A tryptophan sits on a loop of our target, the damage-inducible protein DinB, offering a broad ring for a partner to lean on and a chance to form hydrogen bonds. Facing it is a helical minibinder of 75 residues. Nothing here is measured in a lab: every structure and every outcome is a computed prediction.

Here is the target: MKSFFQNSFEYTHHCNQQVIDTLIGHPVLFKGKISVLTSHTLNAHHIWNHRILGALPTFSVWQELGLKQLKTINTENFEKSIHILHQIQLNENISYTNSKGQAYTNSVVDILFHIINHSTYHRGQLISLLKEKGLPPLITDYIFYKR

And here is the starting binder: QLYSEEFEAEDNAEIAEYKTIEALKDLREDLIEKLIFYLELYKENIDDDEQAHGLLIFIVRTTKKIKKVDKKIAQ

In silico complex, binder last:
Amino acid sequence: MKSFFQNSFEYTHHCNQQVIDTLIGHPVLFKGKISVLTSHTLNAHHIWNHRILGALPTFSVWQELGLKQLKTINTENFEKSIHILHQIQLNENISYTNSKGQAYTNSVVDILFHIINHSTYHRGQLISLLKEKGLPPLITDYIFYKR
Amino acid sequence: QLYSEEFEAEDNAEIAEYKTIEALKDLREDLIEKLIFYLELYKENIDDDEQAHGLLIFIVRTTKKIKKVDKKIAQ
């Protein structure tokens, strides 16, 4: 189970970095929907990592990030997720409060899967938006990463 | 609550870096696209209280930022 999540976070980091590198190479595209979704994907991962660790996140979920911050935040997100895998049991329950003060409890395994699934979902949207801008499509199918 | 003095100071500082009317108009177009997208996301996530609240914060902020840009263009 932990090796599956290790591989999944390595995949997530790698594919997010491909999107980030594309945006660094085409900085005029980092605006509008593309900037909002790129930021949201990284912010959500950051927030969930902090919720698992019982720490206060430093970014809000819809906060806009700068293009020059993206690589660092993507790397820090990955490193914190790997730290979580080494420190916390997957069946442990995490209690947290959302931004409206409502209390929830979820297992670590469900939160980690949510991070991976949510990142993949928004990356699909980003790849489509970049293709609409005339860029070659990024190939991010998981099975190709494992070849 | 939905809008803060820190947001206002950050947005004022950002807008001040735009030195031409053409650059301000480009910023305005970006902000309009973001506002439309935040509104679409808000509608799609209305039943998710956390997402809807976070989106409402940025709807209000983006609206106020567009007004600041329009004021500067009019100068």

That tryptophan is the target's W62, and the binder surrounds it with L41, Q51, L55 and F58. On one side, the binder's second helix lies along target G32, K33, V36 and L37. On the other, its third helix reaches target R51, N98 and K100. A script picks the swaps, and we compare each design with the best so far, which I call the baseline.

We begin with K34I and Q51M. The binder's K34, on the second helix, lies against target G32 and V36 and forms a salt bridge with E64, while its Q51 hydrogen-bonds to W62. The pair makes predicted binding much weaker. The methionine still bonds to W62 through the backbone, but the isoleucine cannot pair with E64, and binder D30 and E33 both let go of target G32. Those losses are a plausible cause, though the swaps are not tested separately.

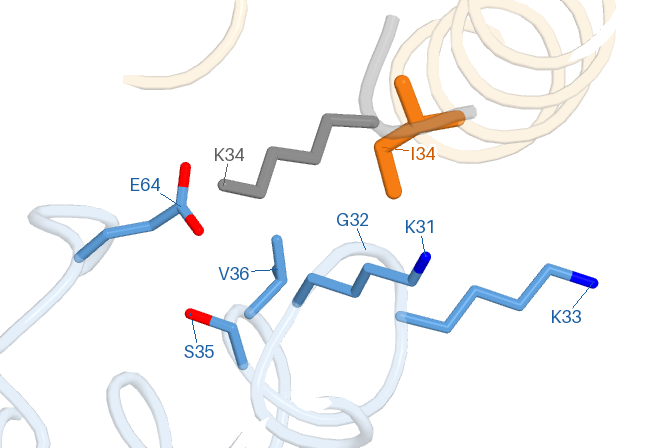
K34I near target G32, V36 and E64, with the old side chain in gray, the new one in orange and target residues in blue. In every panel, a dashed line is a polar contact in that particular model; a bond that most other predictions lack is treated as absent in the text.

Next come E50Y and H53L, both on the third helix. The binder's E50 makes a salt bridge with target R51 and touches N98, and its H53 rests on target K100. Think of this as a large downgrade to predicted binding. The tyrosine meets target V61 instead, and the leucine moves to S99. Trading polar contacts for greasy ones may suit this polar patch poorly, but either swap could be responsible.

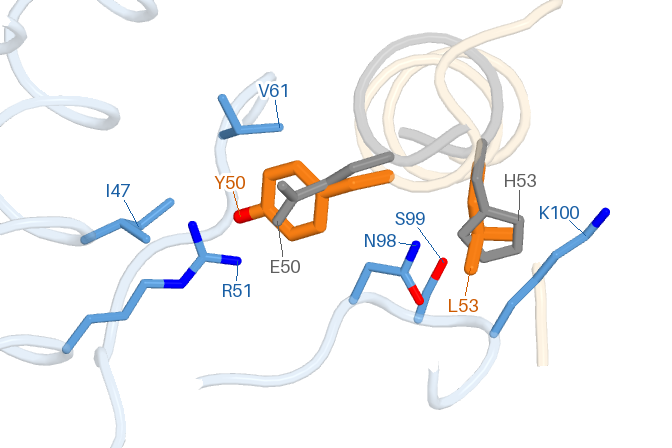
E50Y and H53L among target R51, V61, N98, S99 and K100.

Now take E50Q with L55R. The first removes the charge facing target R51, and the second replaces a binder leucine lying against W62. The modeled complex suggests that binding loosens greatly. No reliable placement of the binder emerges, so we have no new contacts to read. One possibility is that a long, charged arginine is a poor stand-in for leucine beside the ring.

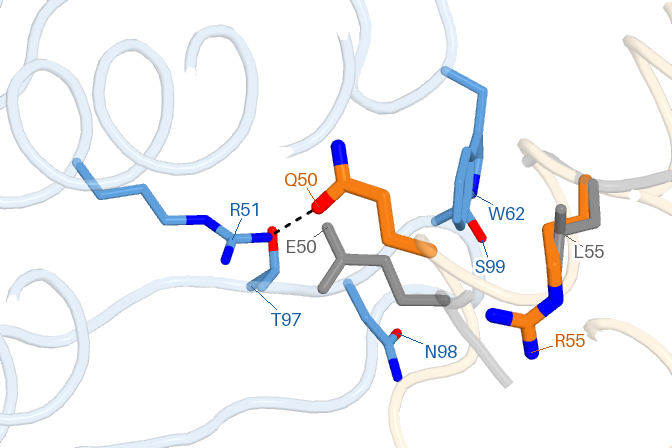
E50Q and L55R with target R51, W62 and N98.

I36E puts a charge on the binder's second helix, where the isoleucine has no lasting contact with the target. This design should bind about as avidly as the baseline. The glutamate finds no partner either, which probably explains the indifference. We leave it behind.

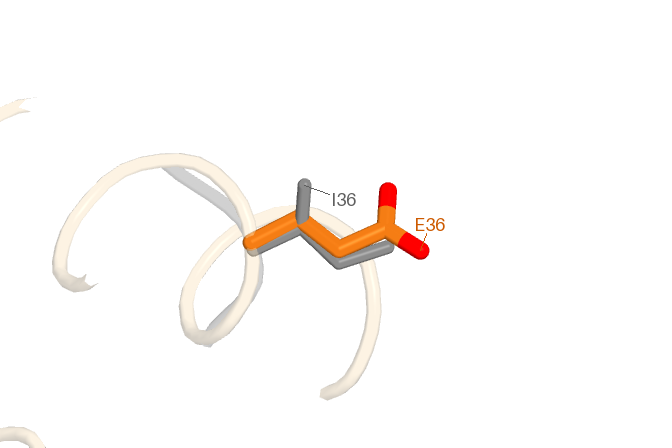
I36E, with no target residue close enough to draw.

L55G, on its own, strips away the binder side chain that lies against target W62. The prediction goes down as a large regression from the baseline, and the binder's position becomes uncertain. Here we can blame a single swap. Glycine offers the ring no side chain and also tends to destabilize helices, and both effects may contribute.

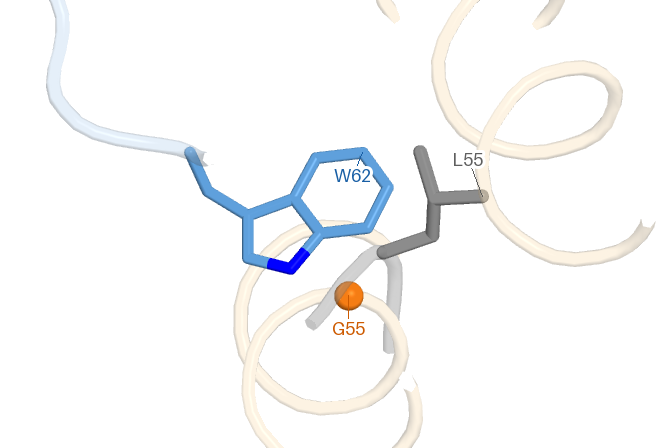
L55G beside target W62.

Consider L41Y with E50K. The binder's L41 touches target W62 from the second helix, and E50 is the partner of target R51. With these swaps, the binder is expected to bind far less tightly. Again there is no trustworthy arrangement to inspect. Lysine could be repelled by the arginine, and tyrosine could crowd the tryptophan, but both are guesses from chemistry.

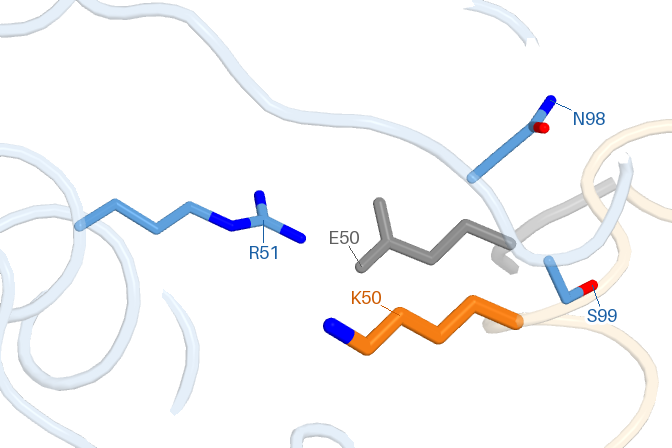
E50K with target R51, N98 and S99.

The next design combines E33D, shortening a binder residue that touches target G32, with L55Y, enlarging the leucine at W62. This makes predicted binding weaker. The aspartate still reaches G32, but the binder shifts. The tyrosine hydrogen-bonds to target H40, binder L41 leaves W62 for that same histidine, and binder D48 picks up a salt bridge with target R51. The new contacts apparently fail to repay the loss of two leucines from the tryptophan.

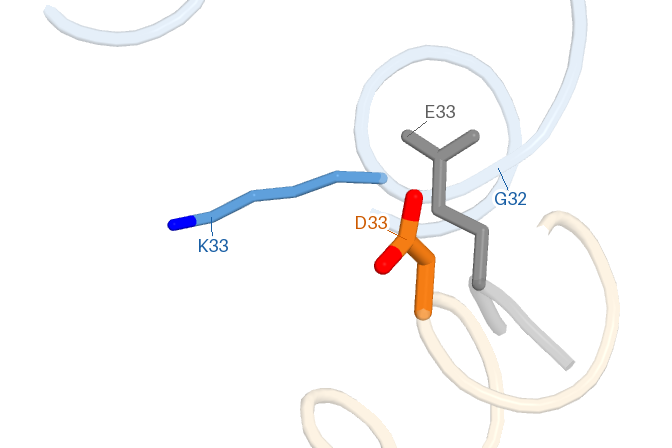
E33D beside target G32 and K33.

E33D returns, now with E40Q. The binder's E33 touches target G32, and its E40 only grazes target K33. Think of this pair as roughly neutral for predicted binding, so the baseline stands. Neither new residue keeps a regular contact, which suggests both positions are peripheral. It also points to L55Y as the likelier culprit in the previous design.

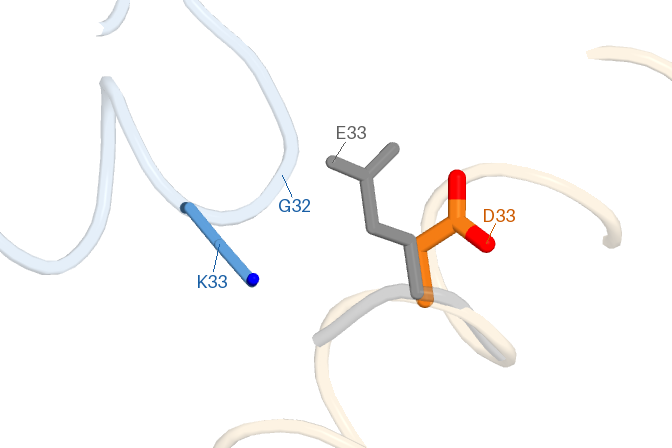
E33D with target G32 and K33.

Now Y38I and E50D. The binder's Y38 rests on target V36 and hydrogen-bonds to E64, while E50 engages target R51 and N98. The modeled complex suggests that the pair tightens binding, and it becomes our baseline. The shorter aspartate keeps both partners and adds a hydrogen bond to the backbone of target S99. The isoleucine keeps V36 but gives up E64, which binder F58 and K65 now contact. The extra backbone bond may help, though the credit belongs to the pair.

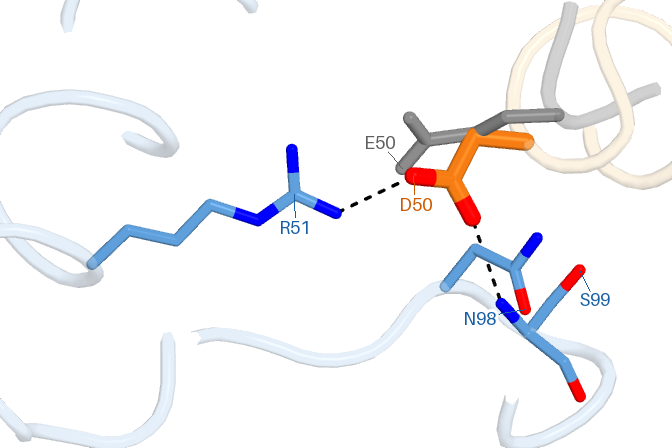
E50D with target R51, N98 and S99.

From there we try L41T and D50Q, changing a binder leucine at W62 and the aspartate that holds target R51, N98 and S99. This design should bind far less avidly than the baseline. Threonine still touches W62, with less greasy surface to offer. Glutamine keeps only a hydrogen bond to target R51. Thinner contact at both sites may add up to the loss.

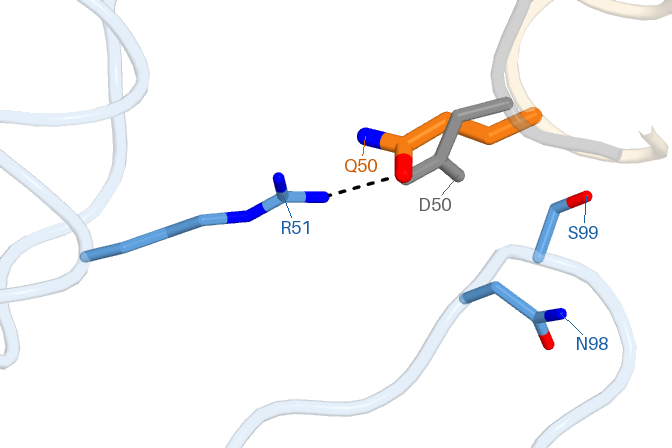
D50Q with target R51, N98 and S99.

E33V and G54M alter the binder residue at target G32 and a third-helix glycine that just brushes W62. The predicted verdict is essentially no change from the baseline, and neither is kept. The methionine reaches target V61, while the valine skims G32 and K33. Two salt bridges disappear, from binder D50 to target R51 and from binder K65 to target E64, so gains and losses may cancel.

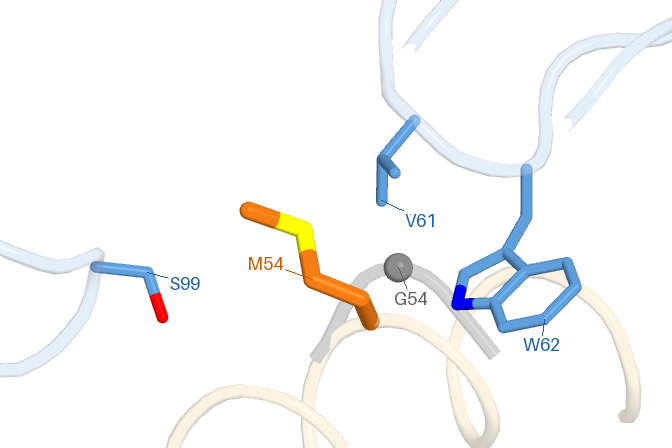
G54M near target V61, W62 and S99.

D49P comes alone. Near the start of the binder's third helix, D49 lies against target K100 and forms a salt bridge with it. With proline there, the binder is expected to bind more tightly, and we have a new baseline. The salt bridge goes, but the ring nestles against target N98 and K100, and the backbone hydrogen-bonds to S99. Proline is often comfortable in a helix's first turn, and its rigidity may hold this stretch against the target's loop.

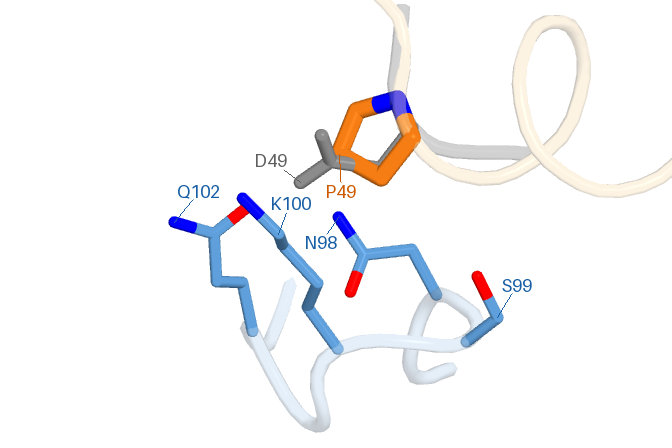
D49P with target N98, S99, K100 and Q102.

Next, I38Y restores the binder's original tyrosine where isoleucine touches target V36, and F58M replaces a ring contacting target V36, W62 and E64. Together they make predicted binding stronger, and both carry forward. The tyrosine regains its hydrogen bond to E64, and binder K34 settles against that glutamate as K65 loses its salt bridge. Methionine keeps W62 and E64. Its flexibility may ease the fit, but we cannot separate the two swaps.

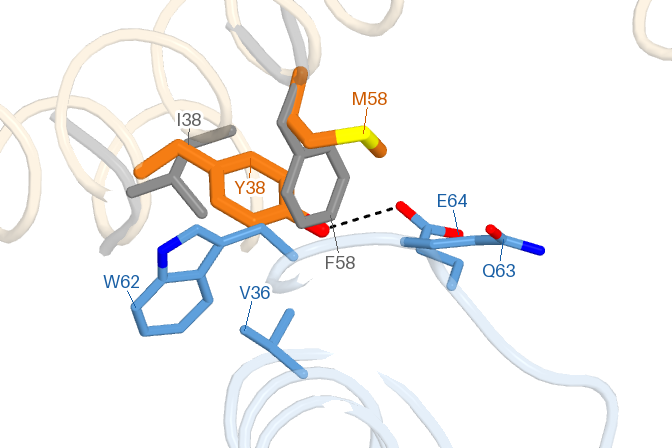
F58M and I38Y with target V36, W62, Q63 and E64.

Now E33K and D50F. In this baseline, the binder's E33 touches target G32 and bonds to the backbone of K33, while D50 holds target R51, N98 and S99. Think of the pair as about neutral for predicted binding; we keep neither. The lysine loses touch with the target, but the phenylalanine lies against target I47, R51 and V61. Hydrophobic contact seems able to replace the polar network here, so an acid is not essential.

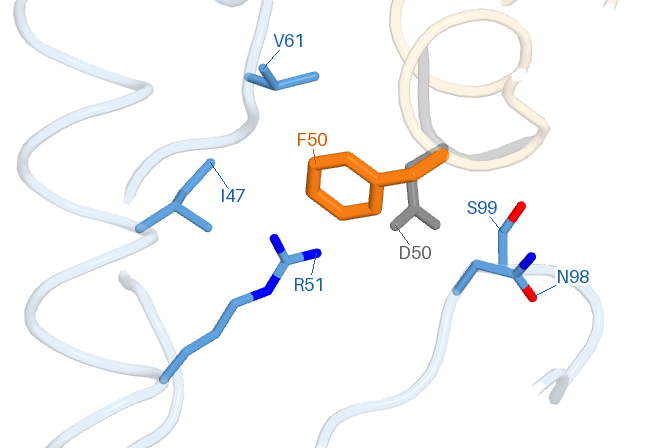
D50F with target I47, R51, V61, N98 and S99.

Y38F and Q51L remove the binder's polar groups that hydrogen-bond to target E64 and W62, respectively. The modeled complex suggests that binding hardly changes, so the baseline stays. Phenylalanine retains V36, and leucine touches target V61 and W62, with a backbone bond to the latter. Both polar groups therefore look dispensable. Since methionine made the same contacts as this leucine, suspicion for our first design falls more on K34I.

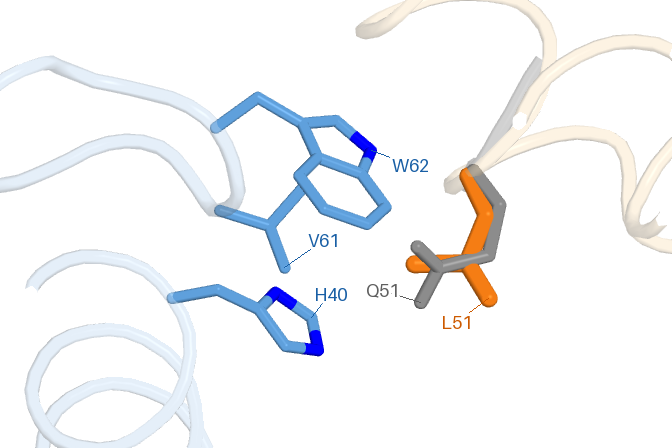
Q51L near target H40, V61 and W62.

A74N sits at the far end of the binder's third helix, where the alanine makes no consistent target contact. This binder should bind about as avidly as the baseline. The asparagine also stays clear of the target, presumably too distant to matter, and it is not kept.

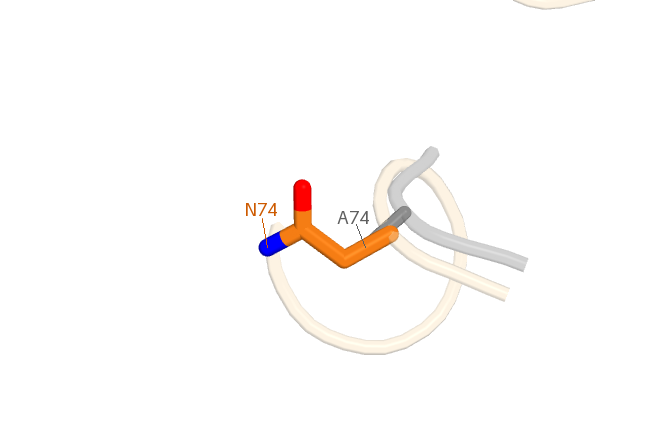
A74N, with no target residue near enough to show.

D30Y changes a second-helix binder residue that touches target K31 and hydrogen-bonds to the backbone of G32. The prediction records a large regression from the baseline. Tyrosine touches both residues, but the hydrogen bond is gone. Binder E33 also loses G32, and binder P49 loses target N98. The small aspartate probably pins this edge in a way that a bulky ring cannot.

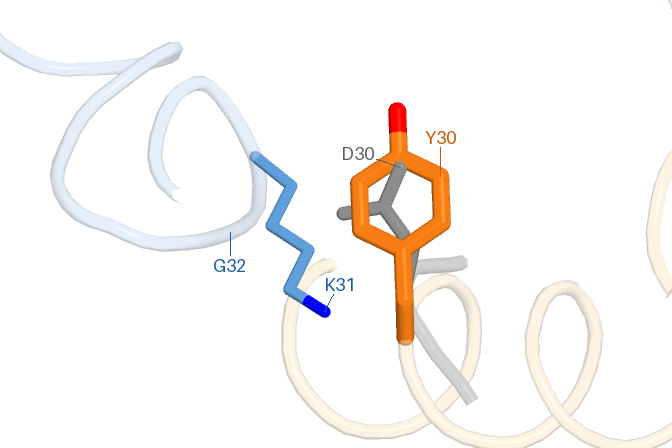
D30Y beside target K31 and G32.

Then there is E33R with L55M, replacing the binder glutamate at target G32 and K33 and the leucine at W62. With these, the binder is expected to bind much less tightly. The arginine lands near the like charge of target K31. Methionine still touches W62, while binder P49 slips from target N98. Repulsion may contribute, but lysine at binder position 33 was tolerated in another pair, so a poorer fit of methionine is also plausible.

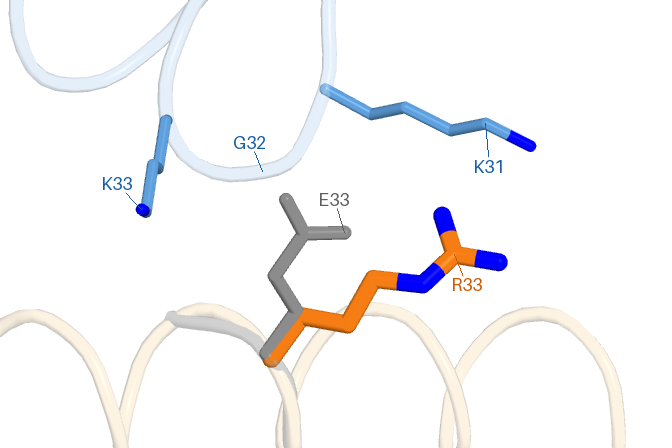
E33R near target K31, G32 and K33.

The best design overall is the baseline reached with I38Y and F58M: QLYSEEFEAEDNAEIAEYKTIEALKDLREDLIEKLIFYLELYKENIDDPDQAHGLLIMIVRTTKKIKKVDKKIAQ

It differs from the start by D49P, E50D and F58M. Its predicted binding is far better, and its interface is modeled with confidence.

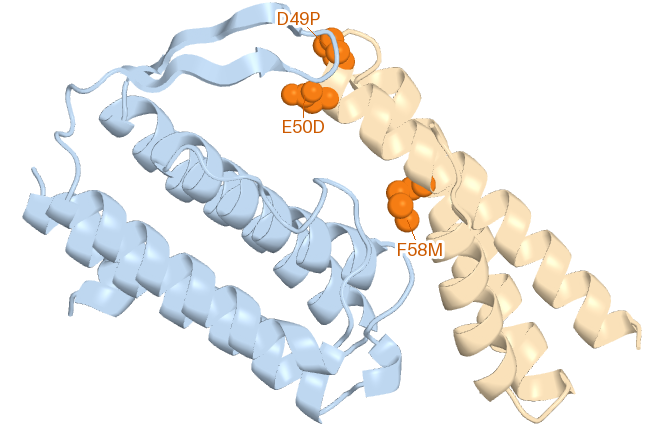
The whole final complex, with the target in pale blue, the binder in pale orange and the side chains that differ from the start as orange spheres.

So what does this target want? The predictions favor hydrophobic side chains around its W62: leucines at binder positions 41 and 55, and methionine at 58. Every design replacing either leucine fares worse, although only L55G is tested alone. Along the second helix, they favor aspartate at 30 for the target's G32 backbone, lysine at 34 for its E64, and a hydrophobic residue at 38 for its V36, beside the binder's untested F37. At the target's N98 to K100 stretch, they favor proline at binder position 49 and aspartate at 50, where phenylalanine may also serve.

Binder positions 33 and 51 allow some variety, while 36, 40 and 74 seem to matter little. The predictions argue against glycine at 55 and tyrosine at 30. With less certainty, because these come in pairs, they also discourage other replacements for the two leucines, losing the lysine at 34, and putting a positive charge close to the target's K31 or R51.